Interviewer: A proline, the first of two in a row on a target loop, marks the site where our nanobody sits. The target is an Activator of Hsp90 ATPase homologue 1/2-like C-terminal domain-containing protein from Pseudomonadota.

Its sequence, possibly one domain of the protein, is: MSMTDDRTLRTSRTLAFSPNEIYSAFASADLLTAWWGPEGFTNTFEVFEFTAGGCWKFIMHSPDGIDYPNESFFEDLVPNSKIVIHHDCPPNFKLTIRLIPEGDGTYLTWEQVFENAETAQAVKARAGSANEQNIDRLIKVLNESVSA

The starting nanobody is: QVQLVESGGGLVQTGGSLRLSCAASGRTFSDYSMGWFRQAPGKEREFVSSINSDGSLTFYANSVKGRFTISRDNAKNTVYLQMNSLKAEDTAVYYCAAPPFVYPYFGRPSDDDYWGQGTQVTVSS

Here is the predicted structure of the unmutated complex.
Amino acid sequence: MSMTDDRTLRTSRTLAFSPNEIYSAFASADLLTAWWGPEGFTNTFEVFEFTAGGCWKFIMHSPDGIDYPNESFFEDLVPNSKIVIHHDCPPNFKLTIRLIPEGDGTYLTWEQVFENAETAQAVKARAGSANEQNIDRLIKVLNESVSA
Amino acid sequence: QVQLVESGGGLVQTGGSLRLSCAASGRTFSDYSMGWFRQAPGKEREFVSSINSDGSLTFYANSVKGRFTISRDNAKNTVYLQMNSLKAEDTAVYYCAAPPFVYPYFGRPSDDDYWGQGTQVTVSS
């Protein structure tokens, strides 16, 4: 428990979307491609198997023109409740997203566990900012798709 | 505080081999994932390979998989890139990188001083 806390970056957000709406933004390749990553990143998906144990291979394109190939898998998927992504290339991490109903909306938690505490500490400020931007992009894509 | 020095580049014939080294200054680099990137003239910098802190997990761009091998010696704070079966398209300046540059979720990789000066690899036919 305490070793995981040393390796863990956490954030949370109350969102004005149902758990189903948020979960659907992960399940749809079109939506996920549009919002995944910090501000300015775009994505090209090569494999997207949104099922427990499914493979997720893609390239993240930075605003500075650097391409980052990514291999991940969906370790666990509980519909409308939990998404667990294992980032399976160095630096490796496990990302757990929980969707907790809160009135007509959702209390979303975003928990990122790195390989060791030293890595988590070295990247904490930048990874924290990137995670907030990623959630902002999720909200933006939900606003656009729901209001259509 | 964090300094990375690449070495081992040079001129080599197509089909040849080179071994690059990245020496890291500072005590804590044995605790980090490290990566290699390259930049050819007139092109954007591209990912080549990465390795986790204890060397148990490696990852390669498709263009180099099967030809390049990343490794590390944590006692020497050094990361290596063994490059075999070199091709003309492998000609580039090679850079090693610390965690902020290796992990795309960390914002602005171009603004940091964590890139070294690089080492030139030239593959001639």

How do they meet?

Designer: All structures and outcomes here are computed predictions, not laboratory measurements. Numbering runs sequentially along each chain, without an antibody scheme. Your proline is target P90, which lies against the binder's CDR2 loop. CDR1 meets the target helix carrying E118 and A122, while CDR3 reaches target F41, M60, F93 and V123. Each step makes a swap in the parent, the best design so far, and is compared with it.

Interviewer: What does N52D do in CDR2?

Designer: It ranks far lower. Binder N52 rests against target P90, whereas the aspartate variant cannot be placed reliably. The shapes are similar, so the likely trouble is a new negative charge near target E115.

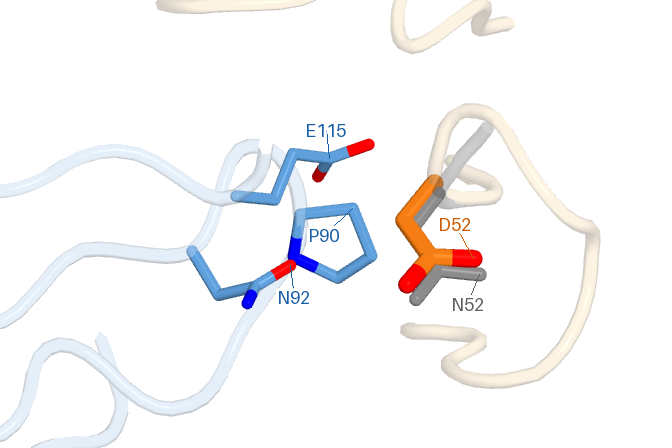
N52D near target P90, N92 and E115, with the old side chain gray, the new one orange and target residues blue. These views use one predicted model apiece and draw its polar contacts as dashes; a bond that most other predictions lack is treated as absent in the text.

Interviewer: And P99F, in CDR3?

Designer: That scores far below the parent. Proline grazes target V123, and phenylalanine only grazes target R126. The binder shifts, gaining some contacts elsewhere, but its S33 loses target P91 and E115. The rigid proline may be there to shape the loop.

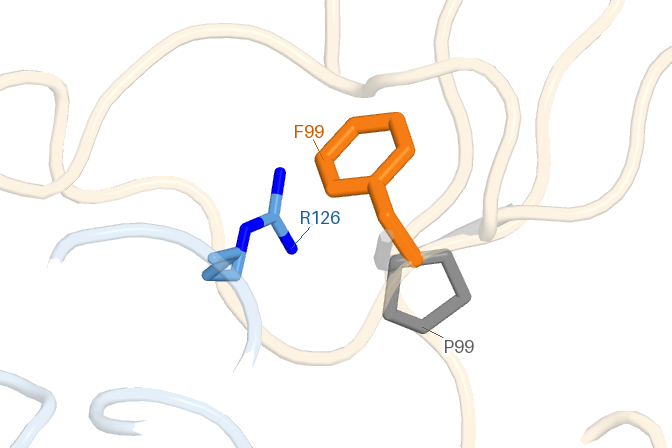
P99F beside target R126.

Interviewer: What about Y32L in CDR1?

Designer: It ranks higher and becomes the parent. Tyrosine lies against target A122, while leucine lies against E118 on the same helix. Binder S33 loses its hydrogen bond to target E115, but the smaller side chain at 32 may fit the helix well enough to compensate.

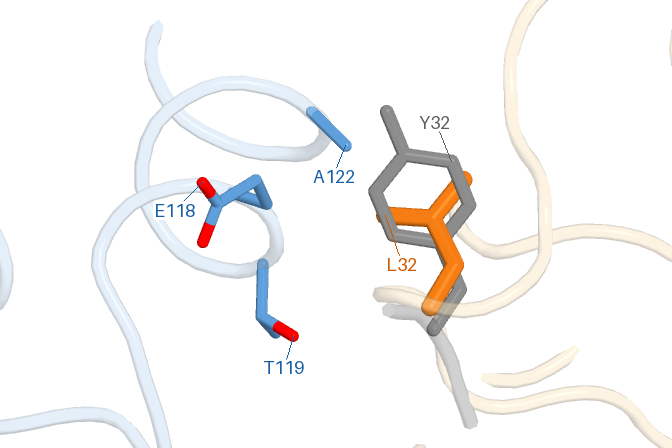
Y32L with target E118, T119 and A122.

Interviewer: How does L57R fare in CDR2?

Designer: It is predicted to be very damaging. Arginine forms a salt bridge with target D88 but gives up leucine's packing against target P90 and N92. Binder S33 also leaves P90, binder S50 loses its hydrogen bond to that proline's backbone, and the backbone of binder S53 loses one to target E115. The salt bridge apparently cannot repay all that.

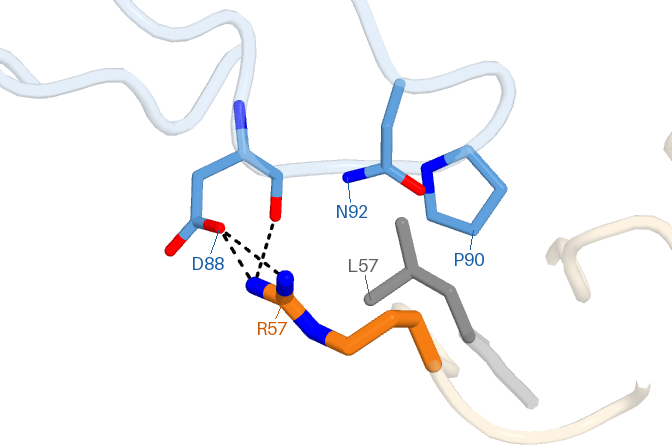
L57R with target D88, P90 and N92.

Interviewer: Two positions along, what about F59P?

Designer: It ranks far lower. Phenylalanine covers target P69, E71 and C89, and with proline no dependable complex emerges. Proline removes the aromatic surface, restricts the backbone and cannot donate a backbone hydrogen bond, any of which could unsettle CDR2.

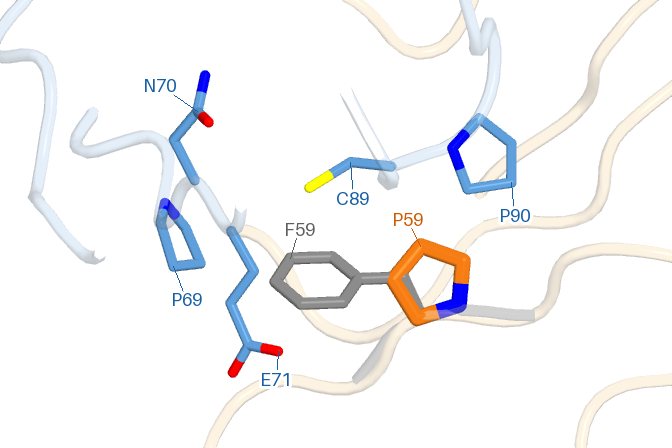
F59P among target P69, N70, E71, C89 and P90.

Interviewer: Back in CDR1, what comes of S33E?

Designer: The swap is predicted to be very harmful. The small serine tucks against target P90 and P91, while glutamate leaves the binder's position uncertain. A longer, charged side chain may crowd the prolines and repel target E115.

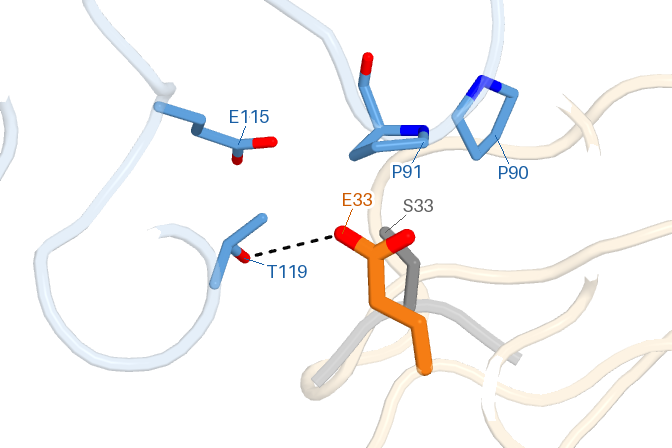
S33E near target P90, P91, E115 and T119.

Interviewer: What does G107S do in CDR3?

Designer: It scores far below the parent. Glycine has no consistent target contact, and serine merely brushes target Y68. Elsewhere, binder D31 loses its backbone hydrogen bond to target T119, and binder S33 loses target P90. Glycine allows backbone shapes that other residues resist, so the cost may lie in the loop's conformation.

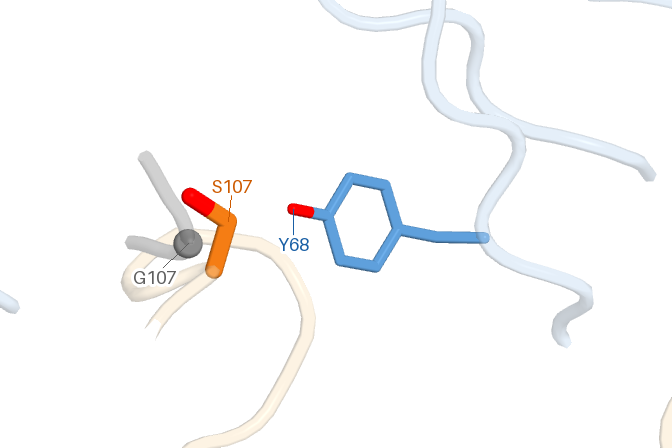
G107S beside target Y68.

Interviewer: How does N52D look now that the parent carries L32?

Designer: Again it ranks far lower. Asparagine here touches both target P90 and E115, and aspartate yields no trustworthy arrangement. That fits the idea of repulsion between neighbouring acidic groups.

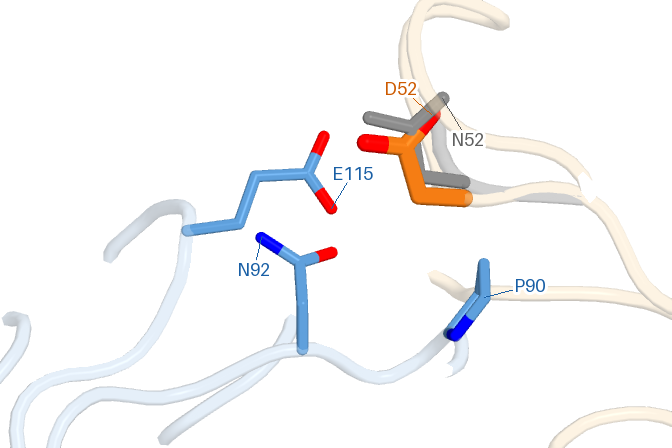
N52D with target P90, N92 and E115.

Interviewer: And F106E, in CDR3?

Designer: It is predicted to be severely damaging. Phenylalanine sits against target V123, and the glutamate variant has no reliable placement. Burying a charge against a nonpolar side chain means stripping away its water with little in return, which could explain the result.

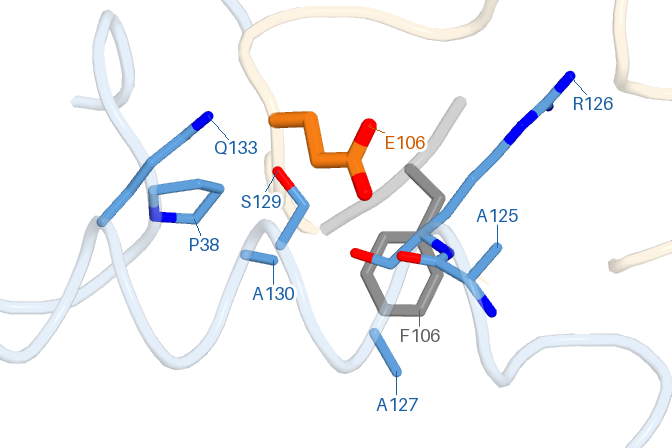
F106E near target P38, R126, A127 and A130.

Interviewer: What about its neighbour, with Y105G?

Designer: That ranks far lower. Tyrosine hydrogen bonds to target W36 and nestles among target G37, P38, M60 and F93. Glycine only skims target M60 and A130, and binder P104 loses target Y68. Removing the ring probably leaves a hollow unfilled and loosens the loop.

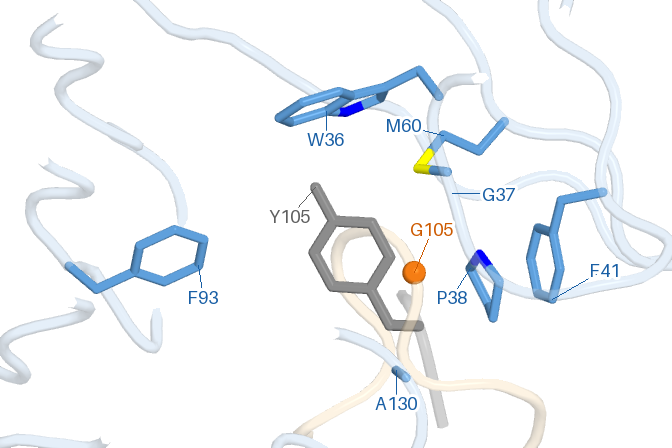
Y105G among target W36, G37, P38, M60, F93 and A130.

Interviewer: What happens with F59M?

Designer: It is predicted to be tolerated, ranking about level, so the parent stays. Methionine reaches target P69, E71 and C89 just as phenylalanine does, suggesting that an aromatic ring is optional. Binder S33 loses its packing against target P90, and binder S50 its hydrogen bond there, with no evident net cost.

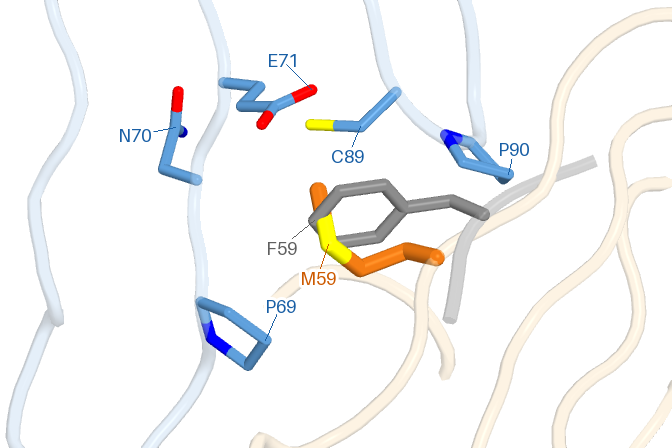
F59M with target P69, N70, E71, C89 and P90.

Interviewer: How does L32H compare?

Designer: It scores far below the parent. Leucine leans on target E118, but with histidine the complex is too uncertain to interpret. A flat, polar ring may suit this spot less than leucine does, though the contacts don't explain why histidine fares so badly where tyrosine can be accommodated.

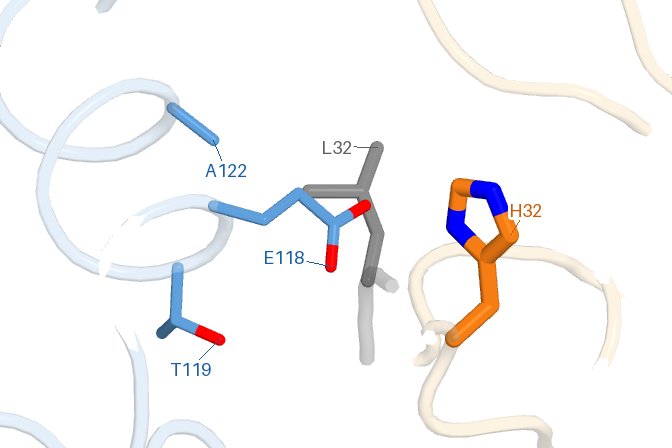
L32H with target E118, T119 and A122.

Interviewer: And F106Y?

Designer: That is predicted to be very harmful. Just a hydroxyl is added to the ring that meets target V123, yet the binder no longer docks convincingly. Together with the glutamate result, this suggests a snug, nonpolar space that resists polar groups.

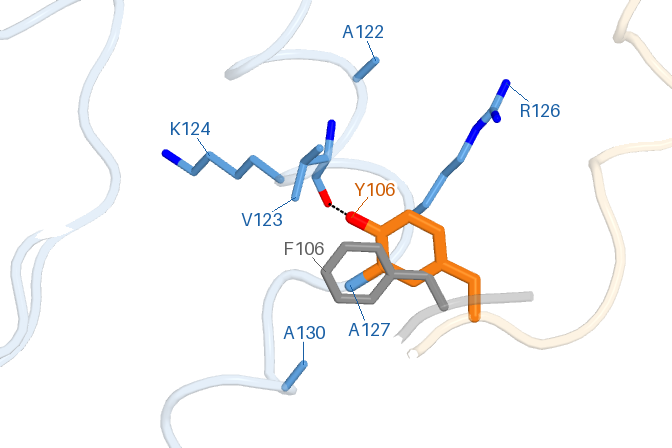
F106Y near target A122, V123, R126, A127 and A130.

Interviewer: What does F59I do?

Designer: It is predicted to be advantageous and joins L32 in the new parent. Isoleucine keeps target P69, E71 and C89 and adds N70 and P90. Around it, binder F47 gains target Y68, binder L57 gains target C89, and binder Y103 hydrogen bonds to target N70. Binder S33 and S50 lose the same interactions as with methionine. A compact, branched side chain may let the surfaces settle closer.

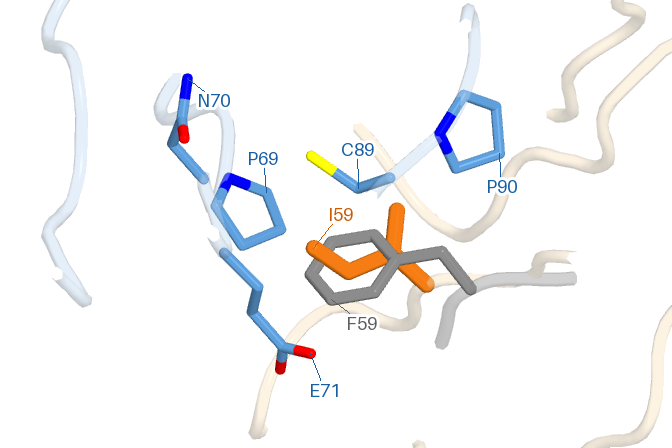
F59I among target P69, N70, E71, C89 and P90.

Interviewer: What does L57R do in this parent?

Designer: Here it is predicted to be harmless, though no better, so leucine stays. Arginine again forms the salt bridge with target D88. It gives up target C89, but this time retains P90 and N92, with no losses elsewhere. The contrast with the earlier step suggests that the charge is acceptable when the surrounding packing and hydrogen bonds survive.

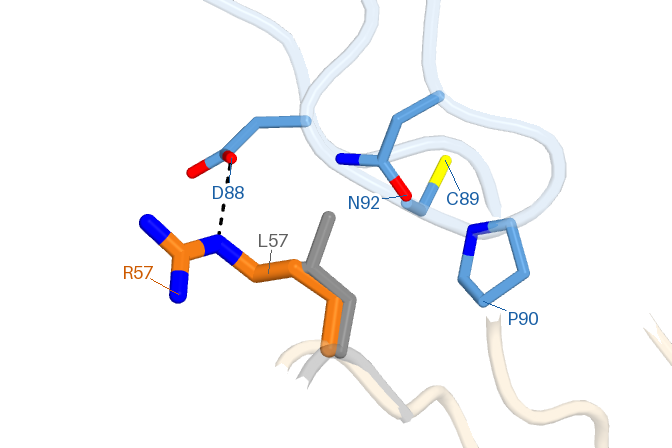
L57R with target D88, C89, P90 and N92.

Interviewer: What about S50Y in CDR2?

Designer: It ranks far lower. Serine sits directly against target P90, and the tyrosine variant finds no convincing position. There is probably too little room for a large ring.

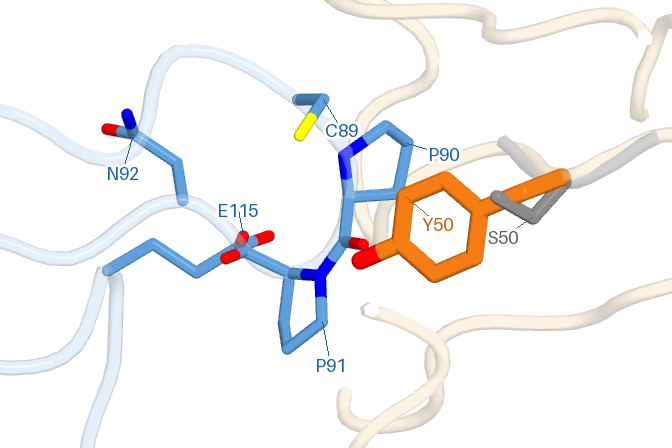
S50Y near target C89, P90, P91, N92 and E115.

Interviewer: And P104I, in CDR3?

Designer: It scores about level with the parent and is not carried forward. Proline touches target F41 and Y68, whereas isoleucine meets target V123. Other contacts rearrange too: binder V102 takes up target Y68, binder Y103 trades target M60 for P90, and binder K65 forms a salt bridge with target E71. Binder S33 and P100 lose target P91 and R126, respectively. Gains and losses seem to balance.

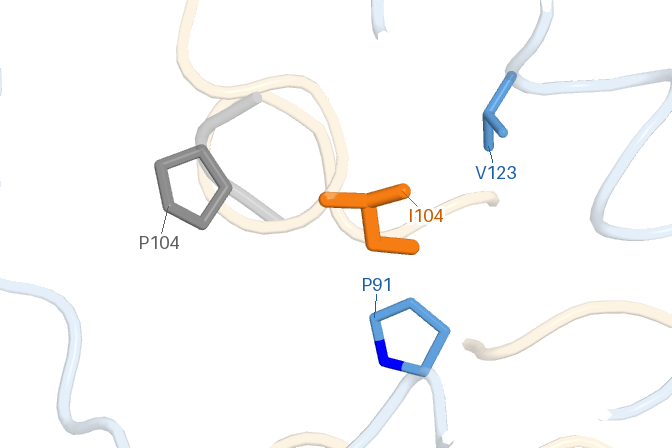
P104I with target P91 and V123.

Interviewer: How does G107I fare?

Designer: It is predicted to be highly damaging. Glycine now lightly touches target R126, and with isoleucine no reliable complex appears. Since even serine does badly here, the loop probably depends on glycine's flexibility or tiny size.

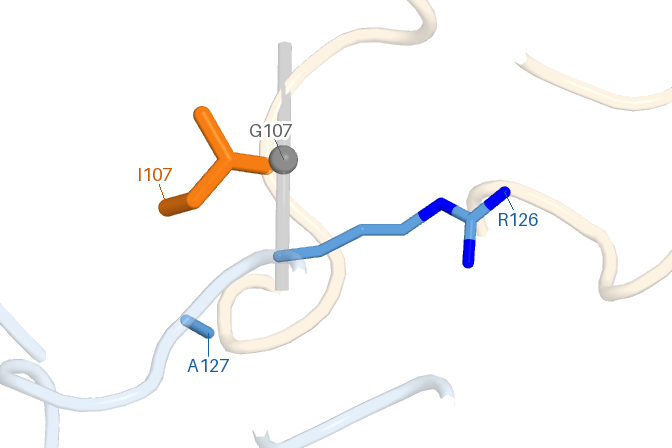
G107I beside target R126 and A127.

Interviewer: Which design comes out on top?

Designer: Y32L+F59I, which ranks far higher than the start and has a confidently predicted interface.

Its sequence is: QVQLVESGGGLVQTGGSLRLSCAASGRTFSDLSMGWFRQAPGKEREFVSSINSDGSLTIYANSVKGRFTISRDNAKNTVYLQMNSLKAEDTAVYYCAAPPFVYPYFGRPSDDDYWGQGTQVTVSS

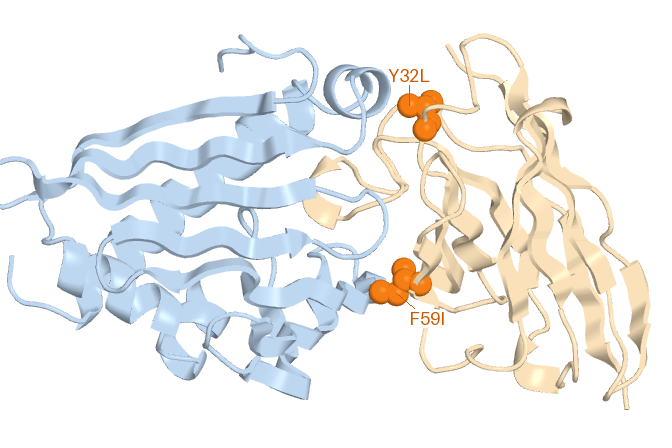
The whole final complex, with the target pale blue, the binder pale orange and the Y32L+F59I side chains as orange spheres.

Interviewer: So what does this target want from a binder?

Designer: The predictions favor closely fitted, mostly nonpolar side chains. Isoleucine is the best of those tried at binder 59, spanning the target's P69 strand and P90 loop, and leucine is best at binder 32, against the helix. Around target P90 and P91, they favor small serines at binder 33 and 50, a neutral asparagine at 52, and a residue at 57 that preserves packing.

In the modelled CDR3, Y105 lies against target P38 and M60, now hydrogen bonding to N134, while F106 sits among target P91, F93, F114, V123 and A127. Both rings appear important. Binder S53 hydrogen bonds to target E115 and N116, binder Y103 to target N70 and H87, and binder D111 forms a salt bridge with target R126, though no swap tests those positions.

For predicted binding, avoid acidic side chains at binder 33, 52 and 106, bulk at 50, histidine at 32, proline at 59 and an added hydroxyl at 106. Keep binder P99 and G107, which hardly contact the target but may hold CDR3 in shape.